# Designing a minibinder against a gamma-butyrobetaine hydroxylase-like domain

The target is a gamma-butyrobetaine hydroxylase-like N-terminal domain-containing protein from Chloroflexota.

Target sequence: MTELIKPKDIQTNNSVVVINWEDGHKSIYGARDLRLRCPCAQCIDEWTGEARLDQNTVPTQVEAVEHMLVGNYAVQFLWSDVHYTGIYTFQVLRALCMCELCSSACQ

Starting binder sequence: SINEEMEKKLERILNKFGDLDENQRRKIREIHKEYMENGMSVEELERLYEENKGDLDEKAIAVVGWMIDFFKFNQ

Predicted starting complex, target first:
Amino acid sequence: MTELIKPKDIQTNNSVVVINWEDGHKSIYGARDLRLRCPCAQCIDEWTGEARLDQNTVPTQVEAVEHMLVGNYAVQFLWSDVHYTGIYTFQVLRALCMCELCSSACQ
Amino acid sequence: SINEEMEKKLERILNKFGDLDENQRRKIREIHKEYMENGMSVEELERLYEENKGDLDEKAIAVVGWMIDFFKFNQ
């Protein structure tokens, strides 16, 4: 069993975040889609799971300006709307992956 | 090194935040340089940030805040 699937490479550009995973999967996320799913306490109520973030406050052209690894388990992004406090676990990022391999496995 | 990695990230960040004026860019770079050259702890960097925060615009505040997190997670 694989204990934790980790990124090999994370690339950010104007509109997407791309993660190449150690197991050969490749995830491509829309930057705004990922920003709207920010898990920090400002964006989501950790107790109820309800969104605190008003989607209308997030620009349609929001970008992931930079990223950093947090320990061996997560990524923290700097967003162009000046938000940076979200810590996205690899488990969450992998669960959001809509790549062909991930989509096919569910079939 | 960690400081070289942050220098590369700062240049990408500053290039992408095209609406930061030159004074704000200089302040961001100076905060990092003081941290690097004076052998500051992350706690000292946090204090420097709080002392200068009133002079930073919203984007510069986020950039320095993110930089502080970077050094915290890479200690």

Every structure and binding outcome here comes from computational prediction, and none has been measured in an experiment.

## Helix 4 near the target's M68

The binder's F70, on helix 4, rests against the target's M68. If the F70→D mutant were built, would it outdo the working design, which for now is the starting sequence?

Prediction: Probably not; it would fall far short. Aspartate still reaches M68, but a small charged group is likely a poor partner for a greasy methionine. The interface also shifts elsewhere: the binder's K9 loses its salt bridge to the target's E66 and its hydrogen bond to the H67 backbone.

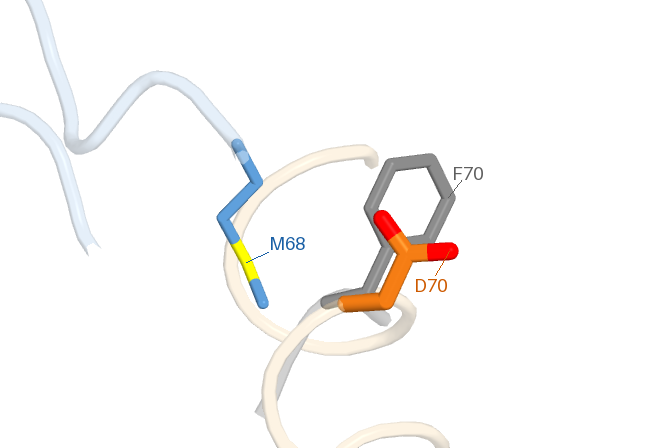
F70→D beside the target's M68, with the old side chain in gray, the new one in orange and the target in blue. These views use one predicted model apiece and draw its polar contacts as dashes; some don't hold up in repeat predictions, and the text doesn't count them.

One turn along, the binder's F73 lies against the target's M68 and V70. How does F73→Y change binding?

Prediction: It leaves binding about as it is. Tyrosine keeps both contacts and adds a hydrogen bond to the target's Q76, perhaps just enough to repay the cost of taking its hydroxyl out of water. F73 stays.

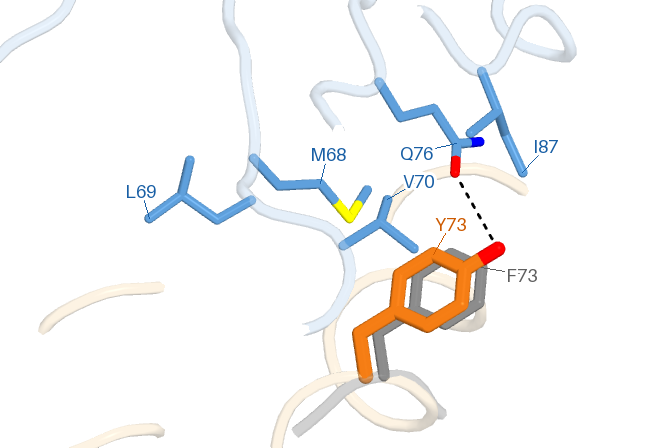
F73→Y with the target's M68, V70 and Q76.

## Helix 1 beside the target's V65

The binder's K16, on helix 1, leans on the target's V65. If the working design acquires K16→I, which way does binding move?

Prediction: Probably nowhere. Isoleucine touches V65 too, which suggests that the carbon stretch of lysine already supplies what this contact needs. The mutation is not kept.

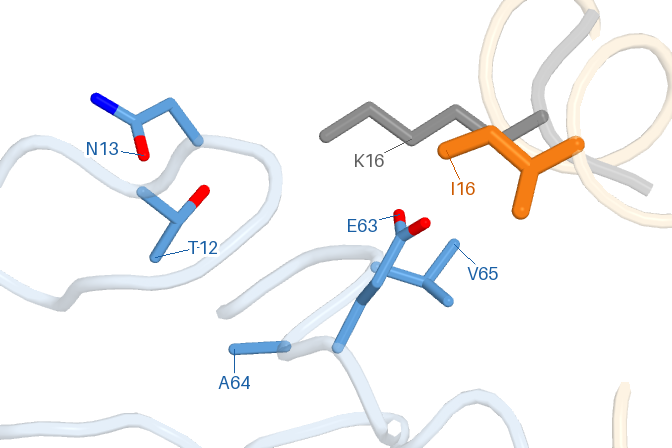
K16→I near the target's E63 and V65.

## Helix 4 and the loop after helix 1

The binder's V63 sits on helix 4 and has no consistent contact with the target. Is V63→A likely to strengthen binding?

Prediction: Yes, likely. Alanine makes no lasting contact either, but the binder's F17 now reaches the target's L78. The smaller side chain may give that ring room to settle, and alanine also suits a helix better than valine does. V63→A joins the working design.

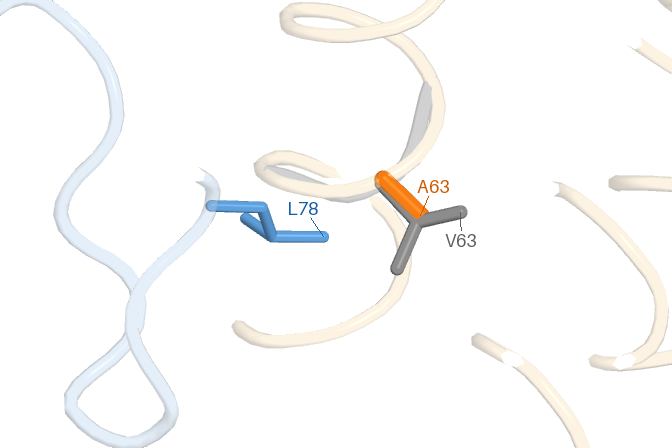
V63→A with the target's L78.

The binder's F17, in the loop after helix 1, now nestles against the target's V65 and L78. Is F17→M bad news for binding?

Prediction: Yes, binding suffers. Methionine holds on to L78 but loses V65. It is hydrophobic, yet a slim, flexible chain probably cannot span the two residues as a broad ring does.

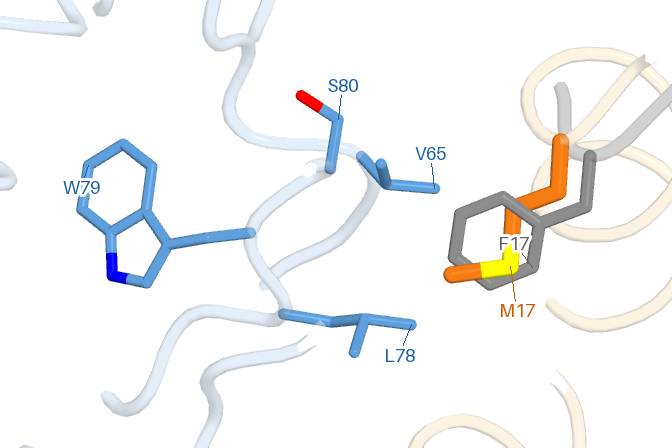
F17→M among the target's V65, L78 and S80.

With the binder's F17 still bridging the target's V65 and L78, is the F17→I mutant a stronger binder than the working design, or a weaker one?

Prediction: A weaker one. Isoleucine only grazes L78 and misses V65. Greasiness alone seems insufficient here, since this shorter, branched side chain lacks the ring's reach.

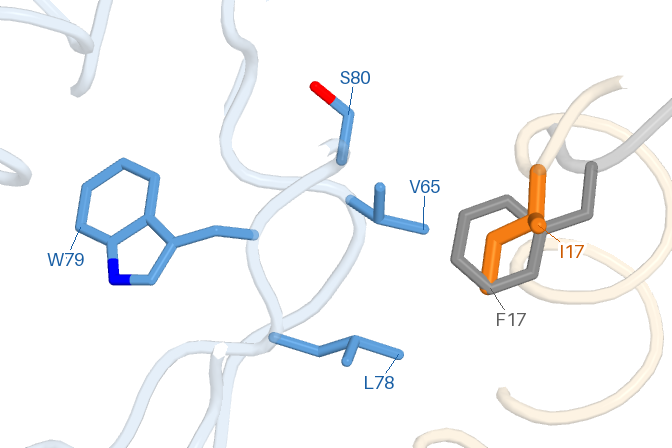
F17→I among the target's V65, L78 and S80.

## Around the target's V65 and E66

On helix 1, the binder's R12 forms a salt bridge with the target's E66. Would an R12→N mutant beat the working design?

Prediction: Probably not; they would be even. Asparagine hydrogen bonds to E66 and to the backbone of the target's V65. These neutral polar contacts apparently make up for the lost charge pair. R12 remains.

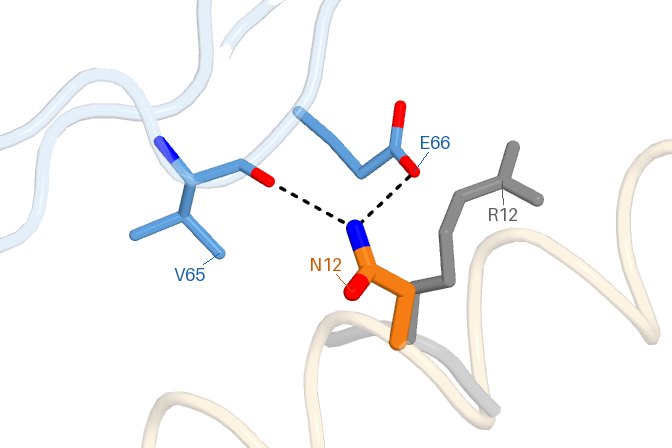
R12→N with the target's V65 and E66.

Back in the loop, the binder's F17 covers the target's V65 and L78. What does F17→N do to binding?

Prediction: It erodes binding. Asparagine just brushes V65 and loses L78. As with methionine and isoleucine, the likely cost is poorer coverage of this hydrophobic patch, so phenylalanine stays.

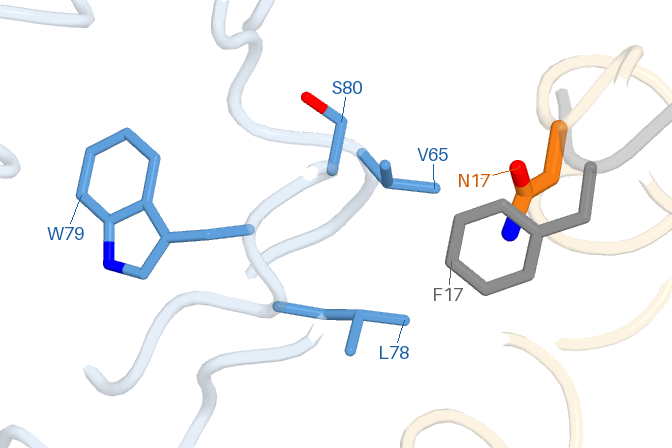
F17→N among the target's V65, L78 and S80.

## Helix 4 facing the target's Y84

The binder's G65, on helix 4, makes only glancing contact with the target's Y84. Suppose the working design takes on G65→F: where does binding go?

Prediction: Downward, most likely. The new ring does lie against Y84, and the binder's W66 picks up the target's Q76 and F77. However, the binder's A62 loses the target's V82, and its F17 loses the target's V65. The added bulk may push the binder out of its seat.

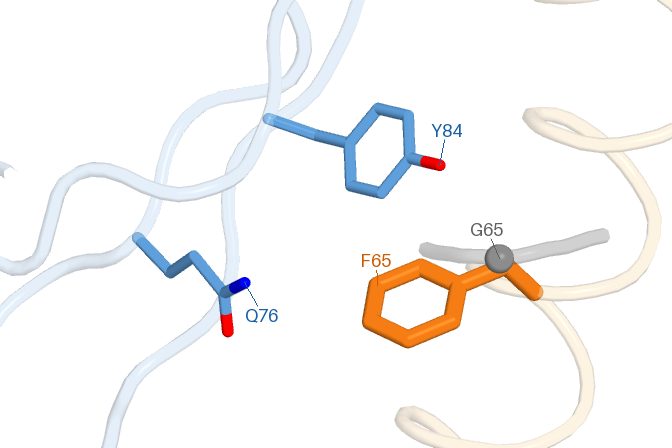
G65→F with the target's Q76 and Y84.

## Helix 1 along the target's strand

The binder's I13, on helix 1, is tucked against the target's V65, E66 and L78. Is I13→Y likely to tighten binding?

Prediction: No, it probably weakens it. Tyrosine keeps V65 and L78 but drops E66, and the binder's F17 loses both of its partners. The large ring seems to crowd its neighbour off the patch they share.

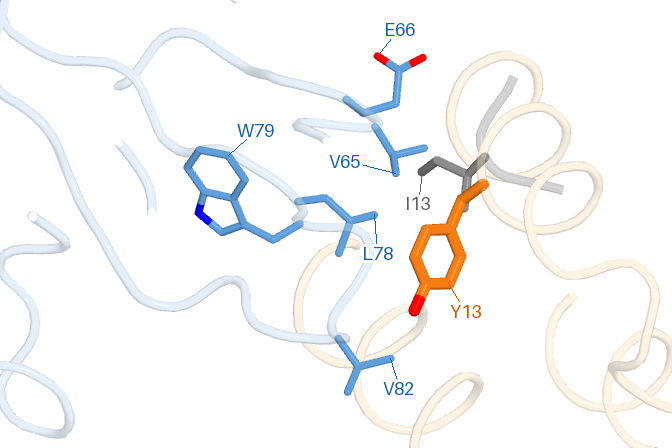
I13→Y with the target's V65, E66 and L78.

The binder's R12 still pairs its positive charge with the target's E66. Does R12→Y spell trouble for binding?

Prediction: Yes, binding drops. Tyrosine rests against E66 with neither a salt bridge nor a hydrogen bond. Given that asparagine was tolerated, the position seems to need a polar interaction with the target, charged or not.

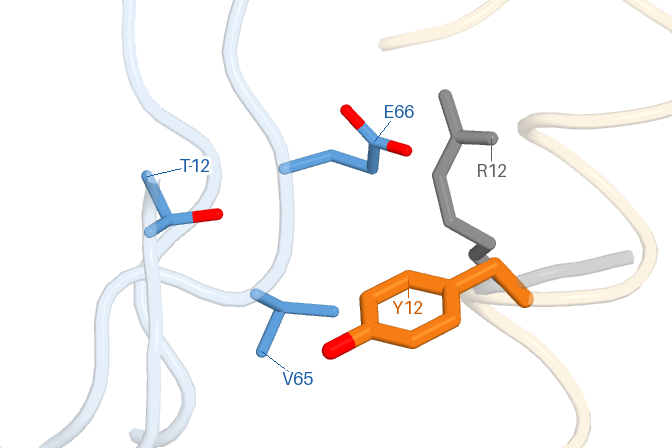
R12→Y near the target's V65 and E66.

The binder's K9, also on helix 1, lies along the target's E66, forms a salt bridge with it and hydrogen bonds to the backbone of H67. Which describes the K9→R mutant better, a stronger binder or a weaker one?

Prediction: A weaker one. Arginine reproduces all of these interactions, so the contacts do not explain the decline. Even a swap that preserves charge can carry a cost.

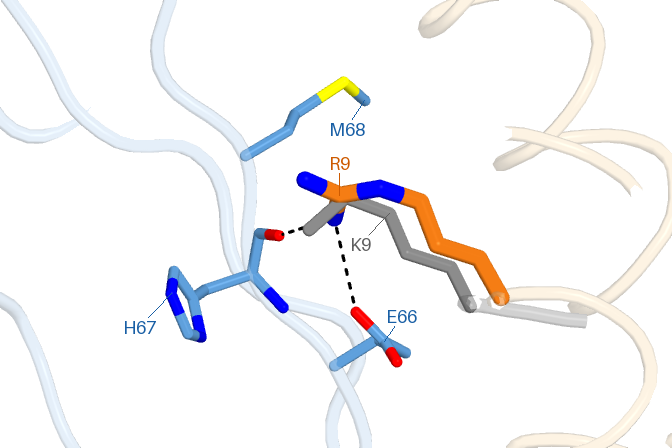
K9→R with the target's E66, H67 and M68.

The binder's I13 touches the target's V65, E66 and L78. Would a mutant carrying its isomer, I13→L, outperform the working design?

Prediction: Probably not; it would fall short. Leucine retains only L78, and new contacts from the binder's R12 to the target's E66 and from its K16 to the V65 backbone do not appear to compensate. Taken with the tyrosine result, this suggests that isoleucine's particular shape fits the site.

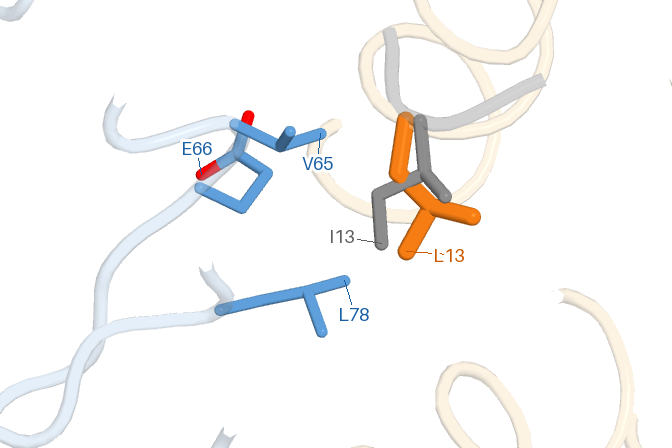
I13→L with the target's V65, E66 and L78.

The binder's K9 links the target's E66 side chain and H67 backbone. How does K9→H affect binding?

Prediction: It leaves binding much the same. The salt bridge and the backbone bond go, but histidine sits against E66 and hydrogen bonds to it, while the binder's R12 also leans onto E66. A salt bridge from position 9 therefore looks replaceable. K9 is retained.

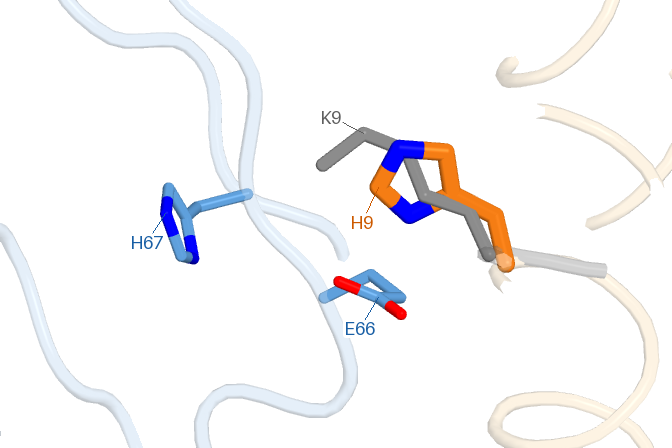
K9→H with the target's E66 and H67.

## Helix 4 near the target's V70

The binder's F73 still rests on the target's M68 and V70. If the working design acquires F73→H, in which direction does binding move?

Prediction: Upward, most likely. Histidine keeps both contacts and adds a hydrogen bond to the target's Q76. Tyrosine made that bond too without a predicted gain, though before V63→A was in place, so the bond alone is not a full explanation. The smaller ring may make it with a more comfortable fit. F73→H is carried forward.

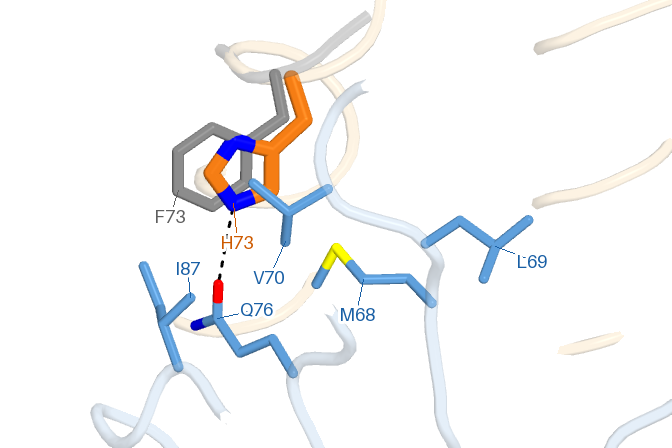
F73→H with the target's M68, V70 and Q76.

## Helix 1 at the target's E66 and H67

The binder's K9 keeps its salt bridge to the target's E66 and its hydrogen bond to the H67 backbone. Is K9→L likely to improve binding?

Prediction: No, it probably weakens it a great deal. Leucine touches E66 but can form neither polar link. Further along the helix, I13 loses the target's V65 and E66, and K16 loses a salt bridge it has been making with the target's E63. Position 9 probably helps anchor helix 1 through polar bonding, which histidine could supply and leucine cannot.

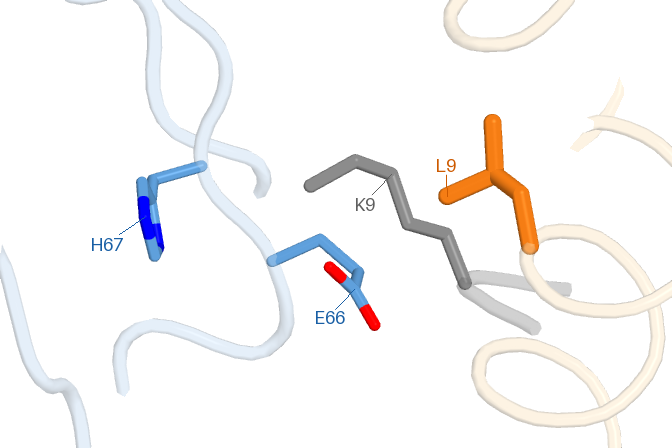
K9→L with the target's E66 and H67.

## Helix 4 away from the contact surface

The binder's K72, on helix 4, does not reliably touch the target. Is K72→H bad news for binding?

Prediction: No, it is neutral news. Histidine also stays clear of the target, which is probably why the swap matters so little. It is not adopted.

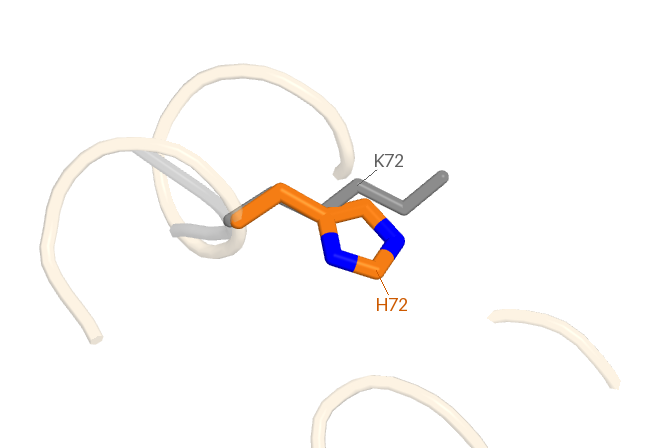
K72→H, with no target residue close enough to be drawn.

## What this target wants from a binder

The best design overall carries V63→A + F73→H. It is predicted to bind better than the starting sequence, with a confidently modelled interface.

Final sequence: SINEEMEKKLERILNKFGDLDENQRRKIREIHKEYMENGMSVEELERLYEENKGDLDEKAIAAVGWMIDFFKHNQ

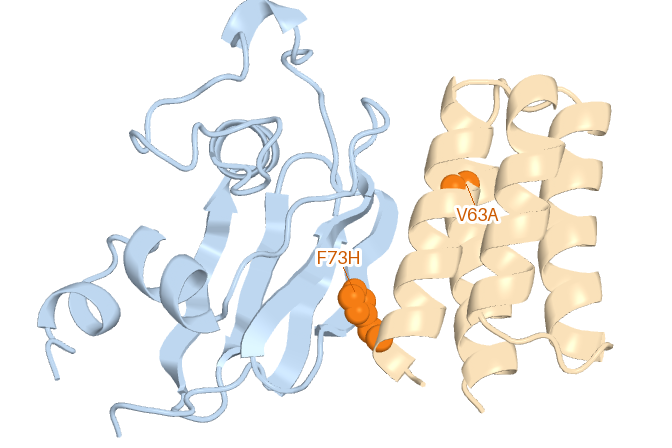
The final complex, with the target in pale blue, the binder in pale orange and the side chains changed by V63→A + F73→H as orange spheres.

The predictions favor close-fitting hydrophobic side chains over the target's V65, L78 and M68. On the binder, that means isoleucine at 13, phenylalanine at 17 and phenylalanine rather than aspartate at 70. At 73, they favor histidine, which touches the target's M68 and V70 while hydrogen bonding to Q76.

The target's E66 calls for polar partners: lysine or histidine at binder position 9, and arginine or asparagine at 12. Small residues are favored at binder positions 63 and 65, while 16 and 72 each tolerate the one substitution tried.

Other binder residues carry the modelled interface but were never varied. W66 spans the target's E66, H67, M68, L78 and Y84, D69 hydrogen bonds to Q76, and E58, K59 and A62 gather around V82.

The predictions argue against putting a negative charge against the target's M68, stripping polar bonds from its E66, or adding bulky rings at binder positions 13 and 65. They also warn against assuming that similar residues are interchangeable, since both K9→R and I13→L are expected to weaken binding.